# Refining a nanobody against a zebrafish Kazal-type inhibitor

The starting design was a 117-residue nanobody modelled against serine peptidase inhibitor, Kazal type 2, tandem duplicate 5, from Danio rerio. All structures here came from modelling, and all binding effects from evaluating those models, with nothing measured.

Target sequence: MLAQIVLLLCLSVMATADDDCPLVPNCSRYHLPYCTKEHMPVCGTDGITYANECDLCAKMFEEKRNIILISKRGEC

Starting nanobody: QVQLQESGGGLVQAGGSLRLSCKASGITVDTYMVTWYRQAPGKERELVALIWYEDDTYTVDSVKGRFTISRDNVQNTVYLEMNNLKPEDTAVYYCNAQFFGPPADYWGQGTQVTVSS

Modelled complex:
């Protein structure tokens, strides 16, 4: 029971992500650093709310260090 | 043209060690975010570890302290060193390389790791 719940939470990609199982952003589909202004917020593992996945990807692209994954979809 | 080739999988007893390799051709691995995923039978693919620019790394808690990701830019290869292996580590391990922008990301074909109790 508890082991399956923990596994489901880790594999439950869209419902909730925690510190143990963040989502890797799909950064290859964007023409970075240029992003649309689409509002599809994500919460980065750096604790910052990004307006969309592209903006999170653009930050990593620009800094070229400090991995930022998606801790959850939506605002932090 | 672009290839990622995983190797180093196999059968090992619990407590054992393996080192997986993801050798790249057609790209230079140091400009990509390289990620190891694994997929156990009947389960969805899950993140294991990743490495980014200047050897910044992330490793999931379930394998932290046991698995280490590293990169050798001369060999154009990313490694996953796996120690103290457990039966729950049994899976096909996949290497993914993601560029920040087109043309796309790339996947290897996977290498099987089987940990017997």
């Amino acid at each position: 029971m508890l082991a399956q719940i923990v596994l489901l939470l880790c594999l439950s990609v869209m419902a909730t992500a925690d510190d143990d199982c963040p989502l890797v952003p799909n950064c290859s589909r964007y023409h970075l650093p240029y992003c649309t202004k689409e509002h599809m917020p994500v919460c980065g593992t750096d604790g910052i709310t990004y307006a969309n996945e592209c903006d999170l990807c653009a930050k990593m692209f620009e800094e070229k260090r400090n991995i930022i994954l998606i801790s959850k979809r939506g605002e932090c | 043209q672009v290839q990622l080739q995983e190797s180093g999988g196999g059968l090992v007893q619990a407590g054992g060690s393996l080192r997986l390799s993801c050798k790249a051709s057609g790209i230079t691995v140091d400009t990509y975010m390289v990620t190891w995923y694994r997929q156990a039978p009947g389960k969805e693919r899950e993140l294991v570890a990743l490495i980014w620019y200047e050897d910044d790394t992330y490793t999931v808690d379930s394998v932290k302290g046991r698995f280490t990701i590293s990169r050798d830019n001369v060999q154009n290869t990313v490694y996953l060193e796996m120690n103290n292996l457990k039966p729950e580590d049994t899976a096909v391990y996949y290497c993914n390389a993601q560029f920040f922008g087109p043309p796309a990301d790339y996947w290897g074909q996977g290498t099987q790791v089987t940990v017997s109790s």

Numbering runs sequentially along each chain, without an antibody numbering scheme.

The binder's CDR2 lay against the target loop from Lys64 to Ile67 and reached Leu69 on a strand. In CDR3, Gln98 and Gly101 hydrogen-bonded to the target backbone around Cys27, while Phe100 rested on a hydrophobic patch nearby. Framework residue Leu47 covered the target's Val24. Each trial made replacements in the binder and was compared with the parent sequence, the best design up to that point.

## Trial 1: Phe100 to Leu

Phe100 sat against the target's Cys27, Leu32, Met60 and Phe61. With leucine in its place, predicted binding was essentially unchanged, and the parent was kept.

Leu100 no longer reached Phe61 but held the rest of the patch, and the binder's Pro103 picked up target His31. A smaller hydrophobic side chain apparently covered the site about as well.

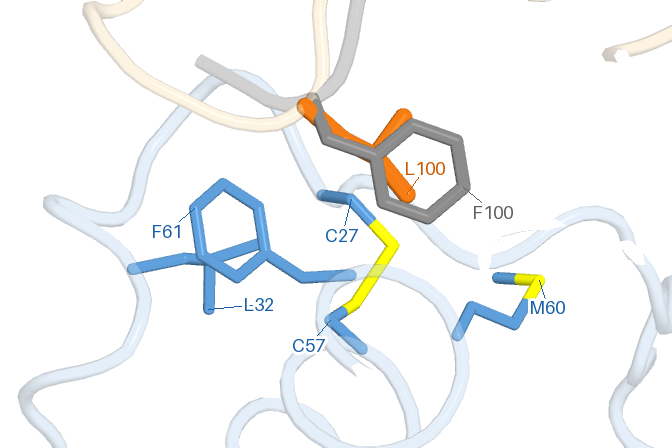
Phe100 to Leu beside target Cys27, Leu32, Met60 and Phe61, with the old side chain gray, the new one orange and target residues blue. These views use one predicted model apiece and draw its polar contacts as dashes; only those that persist from model to model count as bonds in the text.

## Trial 2: Tyr58 to Phe and Asp105 to Asn

Tyr58 hydrogen-bonded to the backbone of target Asp19 and leaned on Pro22 and Leu69, while Asp105 only grazed target Ser28. The pair was favored by the calculation and entered the parent sequence.

Phe58 gave up the hydrogen bond but added Ile67 to its hydrophobic partners, and Asn105 hydrogen-bonded to Ser28. The binder's Met33 and Pro103 also met target Met60 and Ser28, respectively. Better nonpolar packing or the exchange of a charge for an amide could have helped; their shares cannot be separated.

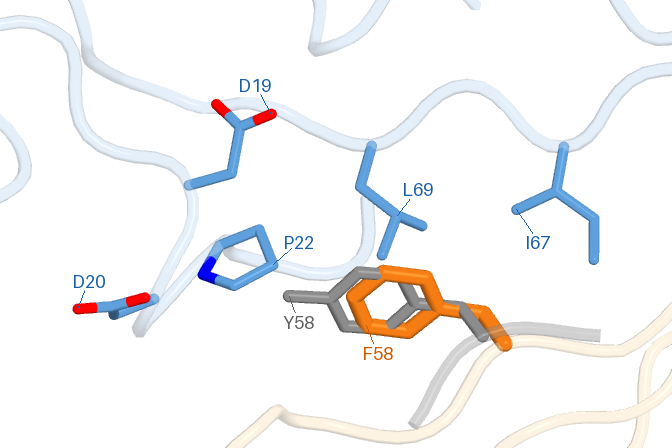
Tyr58 to Phe, with target Asp19, Pro22, Ile67 and Leu69.

## Trial 3: Gln98 to Tyr

Gln98 made hydrogen bonds to the target backbone at Pro25, Cys27 and Ser28. Tyrosine was strongly disfavored by the calculation and was discarded.

The variant could not be placed on the target with confidence, so its contacts are unknown. Glutamine's slender amide can both donate and accept hydrogen bonds, an arrangement that a bulky ring probably could not reproduce.

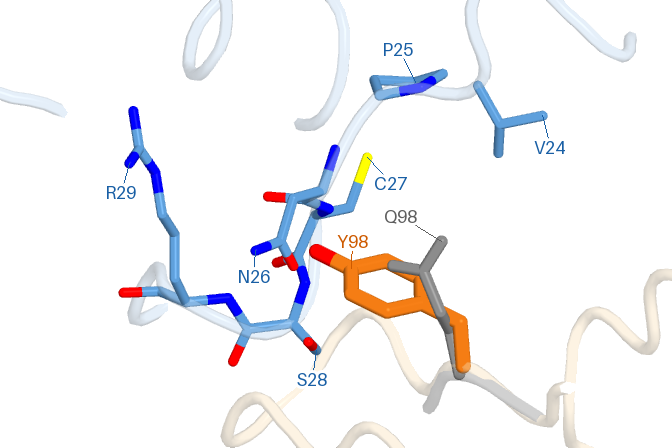
Gln98 to Tyr, laid onto the parent's pose, with target residues Val24 to Arg29.

## Trial 4: Asp56 to Leu

In the parent, Asp56 lay against target Ile67. Leucine improved predicted binding and was carried forward.

Leu56 spread across target Arg65, Asn66 and Ile67, and the binder's Trp52 gained contact with Met60 and Lys64, although Pro103 left Ser28. Burying a carboxylate beside a hydrophobic group is costly, so leucine likely removed a penalty while fitting the loop's contour.

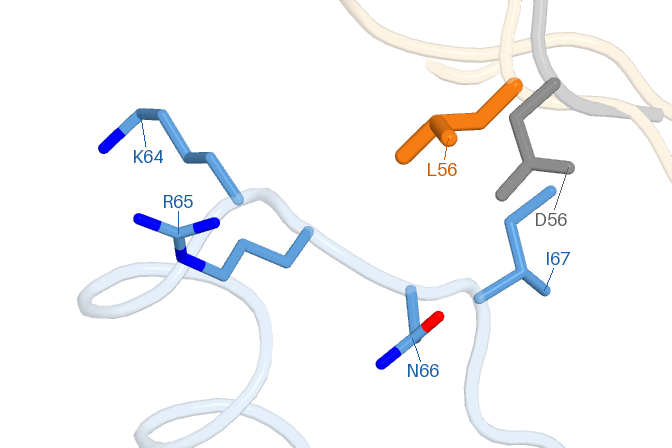
Asp56 to Leu, with target Lys64, Arg65, Asn66 and Ile67.

## Trial 5: Phe100 to Leu and Pro102 to Val

Phe100 still covered target Cys27, Leu32, Met60 and Phe61, and Pro102 brushed Ser28 and Tyr30. Predicted affinity was higher with the two replacements, and both were adopted.

Leu100 touched only Cys27 and Met60, and Val102 remained peripheral. The binder's Gly101 recovered its backbone hydrogen bond to target Cys27, while Phe58 lost Ile67. Removing proline's constraint may have let CDR3 settle. The earlier neutral result for Leu100 fits that idea, but came from a different parent.

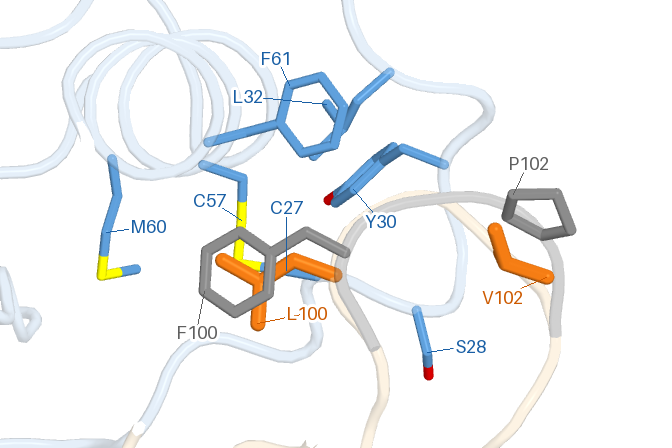
Phe100 to Leu and Pro102 to Val, with target Cys27, Ser28, Tyr30, Leu32, Met60 and Phe61.

## Trial 6: Leu56 to Trp

Leu56 rested along target Arg65, Asn66 and Ile67. Tryptophan was computed to be highly unfavorable, so leucine stayed.

Modelling gave no reliable binding arrangement. The large, rigid indole may have been too much for a site that accommodated leucine, suggesting that shape mattered as well as hydrophobicity.

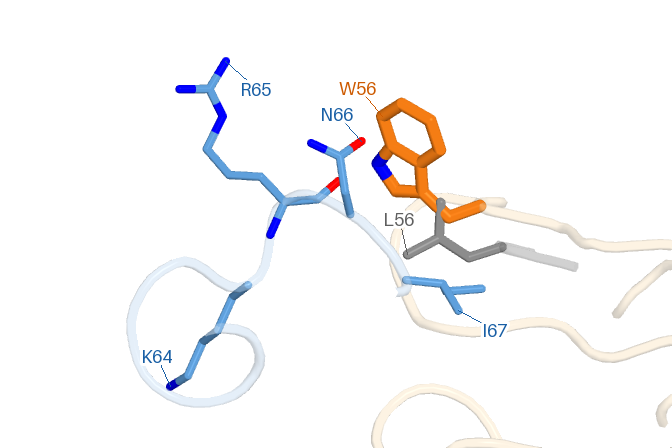
Leu56 to Trp, with target residues Lys64 to Ile67.

## Trial 7: Leu56 to Met and Leu100 to Pro

Leu56 contacted target Arg65 to Ile67, and Leu100 contacted Cys27 and Met60. Predicted binding was greatly reduced, and neither replacement was kept.

Met56 preserved leucine's partners, whereas Pro100 traded Met60 for Phe61. Proline may have distorted CDR3 next to Gly101, but a cost from the more flexible methionine cannot be excluded.

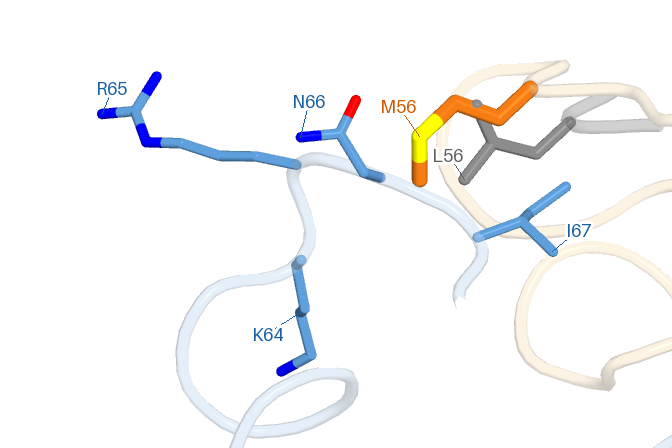
Leu56 to Met, with target Lys64, Arg65, Asn66 and Ile67.

## Trial 8: Phe99 to Val

Phe99 had only glancing contact with target Cys27 and Ser28. Valine lowered predicted affinity, and the parent stood.

Val99 was just as marginal, so the contacts do not explain the loss. A branch close to the backbone might have altered the loop's preferred shape.

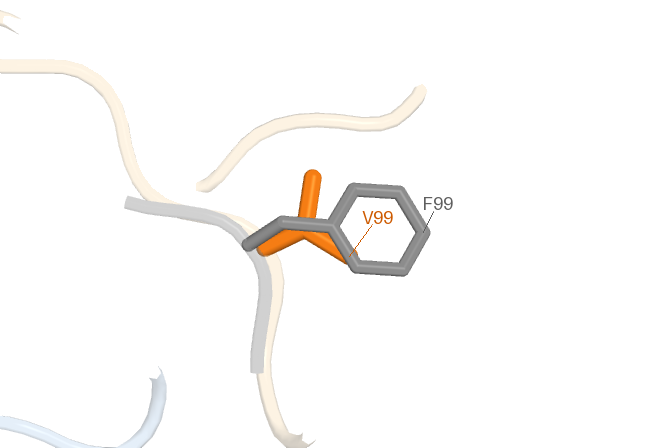
Phe99 to Val, with no target residue near enough to be drawn.

## Trial 9: Val102 to Glu and Asn105 to Asp

Val102 skirted target Ser28 and Tyr30, and Asn105 hydrogen-bonded to Ser28. The calculation disfavored this combination, which was dropped.

Glu102 stayed at the edge, while Asp105 lost the hydrogen bond and only skimmed Asn26 and Ser28. Neither carboxylate found a charged partner, so either may have shed some water without compensation.

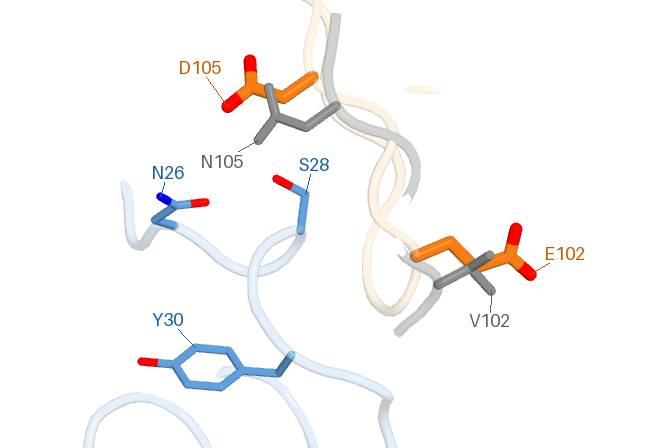
Asn105 to Asp and Val102 to Glu, with target Asn26, Ser28 and Tyr30.

## Trial 10: Val102 to Asp

Val102, still in light contact with target Ser28 and Tyr30, was now replaced alone. Predicted binding was reduced, and valine was retained.

Asp102 had the same faint contacts, which leave the result unexplained. Together with the previous trial, it suggests that negative charge suited this part of CDR3 poorly.

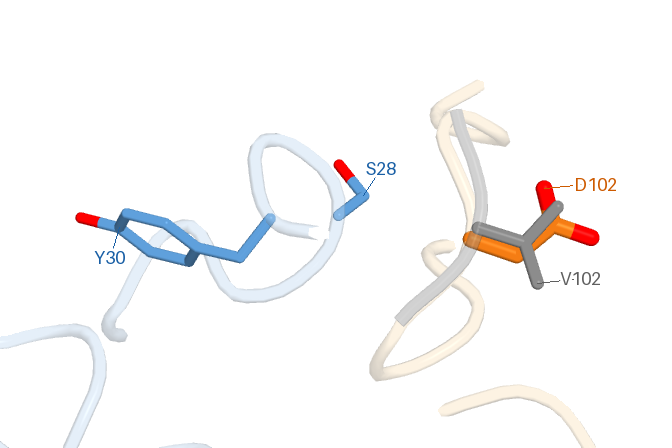
Val102 to Asp, with target Ser28 and Tyr30.

## Trial 11: Trp52 to Tyr and Tyr53 to Ser

Trp52 lay against target Met60, Lys64 and Ile67, and Tyr53 also leaned on Lys64. Predicted affinity was far lower for this variant, leaving the parent in place.

Tyr52 kept Met60 and Ile67 but lost Lys64, and Ser53 hydrogen-bonded to the Lys64 backbone. Aromatic rings can shelter the long nonpolar stem of a lysine, and the new bond probably did not repay the loss of that cover.

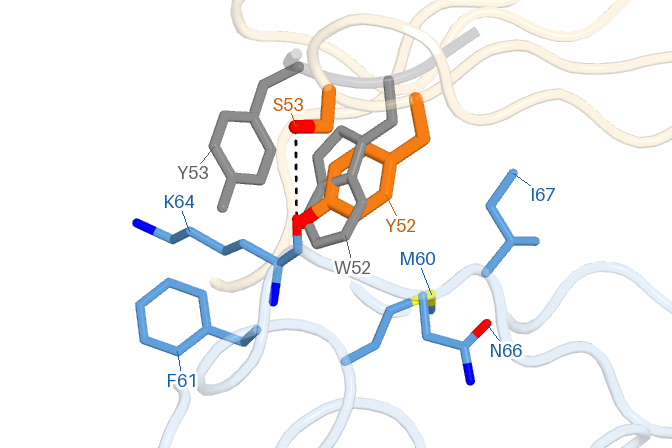
Trp52 to Tyr and Tyr53 to Ser, with target Met60, Phe61, Lys64, Asn66 and Ile67.

## Trial 12: Thr35 to Val and Asn105 to His

Thr35, in CDR1, was at the fringe of target Val24, and Asn105 hydrogen-bonded to target Ser28. The pair was computed to be unfavorable and was set aside.

Val35 packed against Val24, and His105 hydrogen-bonded to Asn26 and Ser28, but the binder's Leu50 lost Val24. One contact may simply have displaced another, though the contacts identify no clear culprit.

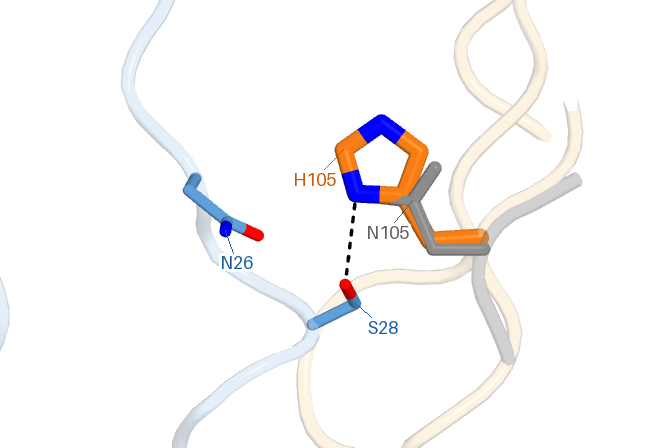
Asn105 to His, with target Asn26 and Ser28.

## Trial 13: Phe99 to Lys and Leu100 to Phe

Phe99 lightly touched target Cys27 and Ser28, while Leu100 sat on Cys27 and Met60. Predicted binding was improved, and this variant became the parent sequence.

Phe100 again reached Leu32 and Phe61, although the binder's Met33 lost Met60. Lys99 remained peripheral. Fuller coverage of the patch may have helped, but phenylalanine and leucine had tied in the first trial, so an exposed lysine or the combination could equally be responsible.

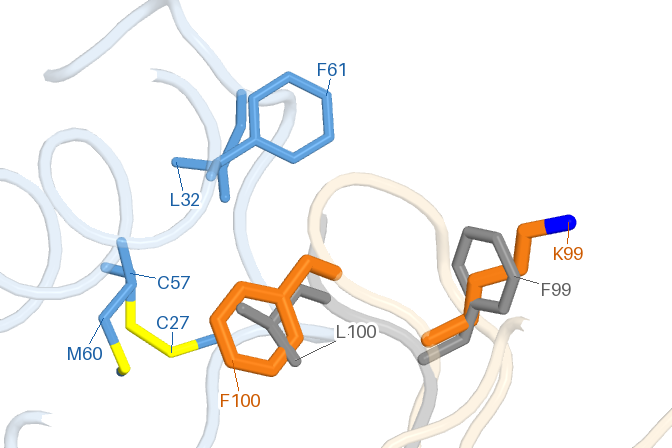
Leu100 to Phe and Phe99 to Lys, with target Cys27, Leu32, Met60 and Phe61.

## Trial 14: Met33 to Phe and Ala104 to Tyr

Met33 and Ala104 made only slight contact with target Val24 and Ser28, respectively. With both made aromatic, predicted affinity was lower, and the parent was kept.

Phe33 reached target Ile67, while Tyr104 added no real contact. The binder's Tyr53 gained a hydrogen bond to the Lys64 backbone, but Leu50 lost Val24 and Leu56 lost Asn66. The extra bulk may have nudged CDR2 out of its fit.

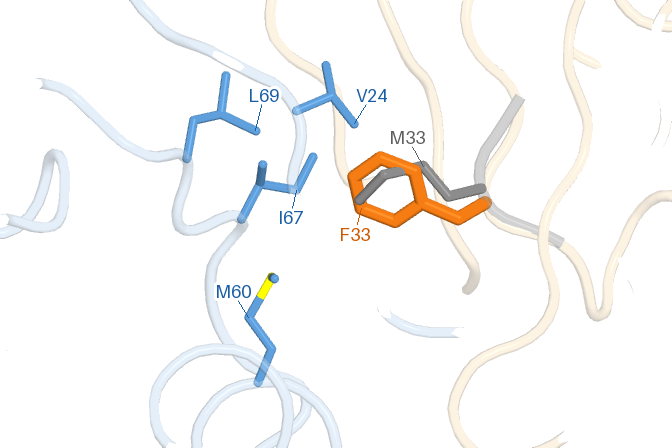
Met33 to Phe, with target Val24, Met60, Ile67 and Leu69.

## Trial 15: Asn105 to Tyr

In the current parent, Asn105 hydrogen-bonded to target Asn26 and Ser28. Tyrosine left predicted binding about the same and was not adopted.

Tyr105 packed against those same residues without hydrogen bonds. Surface contact apparently could stand in for polar bonding at this position.

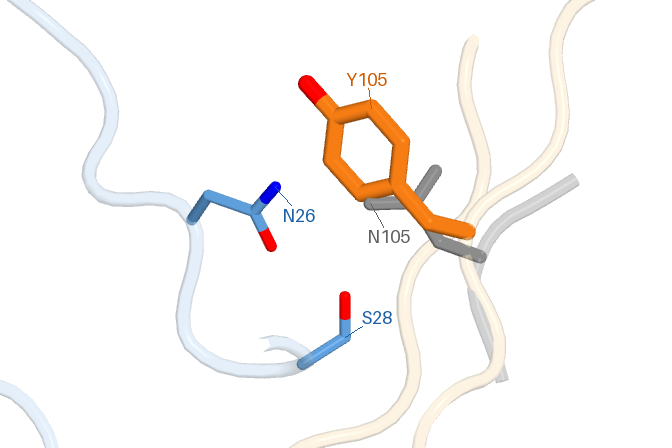
Asn105 to Tyr, with target Asn26 and Ser28.

## Trial 16: Lys99 to Leu and Phe100 to Met

Lys99 grazed target Cys27 and Ser28, and Phe100 covered Cys27, Leu32, Met60 and Phe61. The calculation strongly disfavored the pair, and both replacements were discarded.

Met100 lost Leu32, Leu99 brushed only Ser28, and the binder's Met33 regained Met60. These modest shifts do not account for so large a drop. Methionine's flexibility or the loss of a polar side chain at position 99 might have contributed.

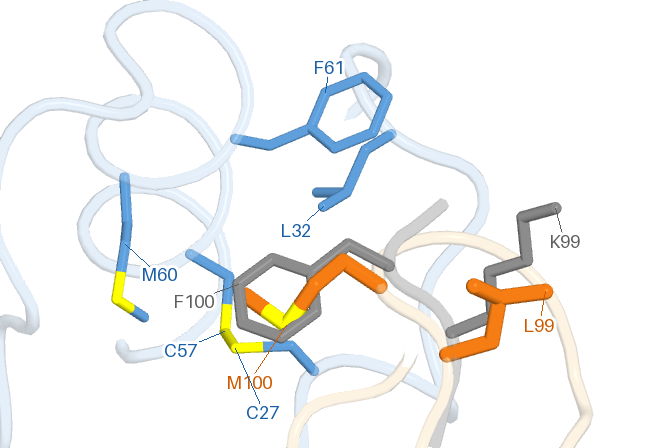
Phe100 to Met and Lys99 to Leu, with target Cys27, Leu32, Met60 and Phe61.

## The resulting design

The best design came from trial 13. It differed from the start by Asp56 to Leu, Tyr58 to Phe, Phe99 to Lys, Pro102 to Val and Asp105 to Asn. Its predicted binding was much improved, and its interface was modelled with confidence.

Final nanobody: QVQLQESGGGLVQAGGSLRLSCKASGITVDTYMVTWYRQAPGKERELVALIWYEDLTFTVDSVKGRFTISRDNVQNTVYLEMNNLKPEDTAVYYCNAQKFGVPANYWGQGTQVTVSS

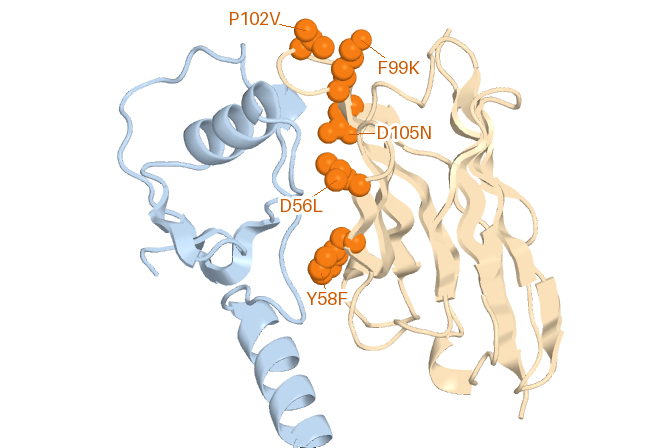
The final complex, with the target pale blue, the binder pale orange and side chains that differ from the start as orange spheres.

## What this target wants from a binder

The predictions favor hydrophobic cover over the target's Met60 and its Lys64 to Leu69 stretch. The binder supplied it with Leu50, the aromatics Trp52, Tyr53 and Phe58, and a medium-sized leucine at position 56, while Leu47 and Leu50 covered target Val24.

In CDR3, they favor Gln98 and Gly101 hydrogen-bonding to the target backbone around Cys27, and phenylalanine or leucine at position 100 on the adjoining hydrophobic patch. Binder position 105 accepted neutral asparagine or tyrosine beside target Asn26 and Ser28. Lys99 and Val102 belonged to favored pairs despite making little contact.

The calculations argue against tyrosine at binder position 98, tryptophan or aspartate at 56, valine at 99, acidic residues at 102, and shrinking positions 52 and 53 together. Proline and methionine at 100 also warrant caution, although each was tried only alongside another replacement.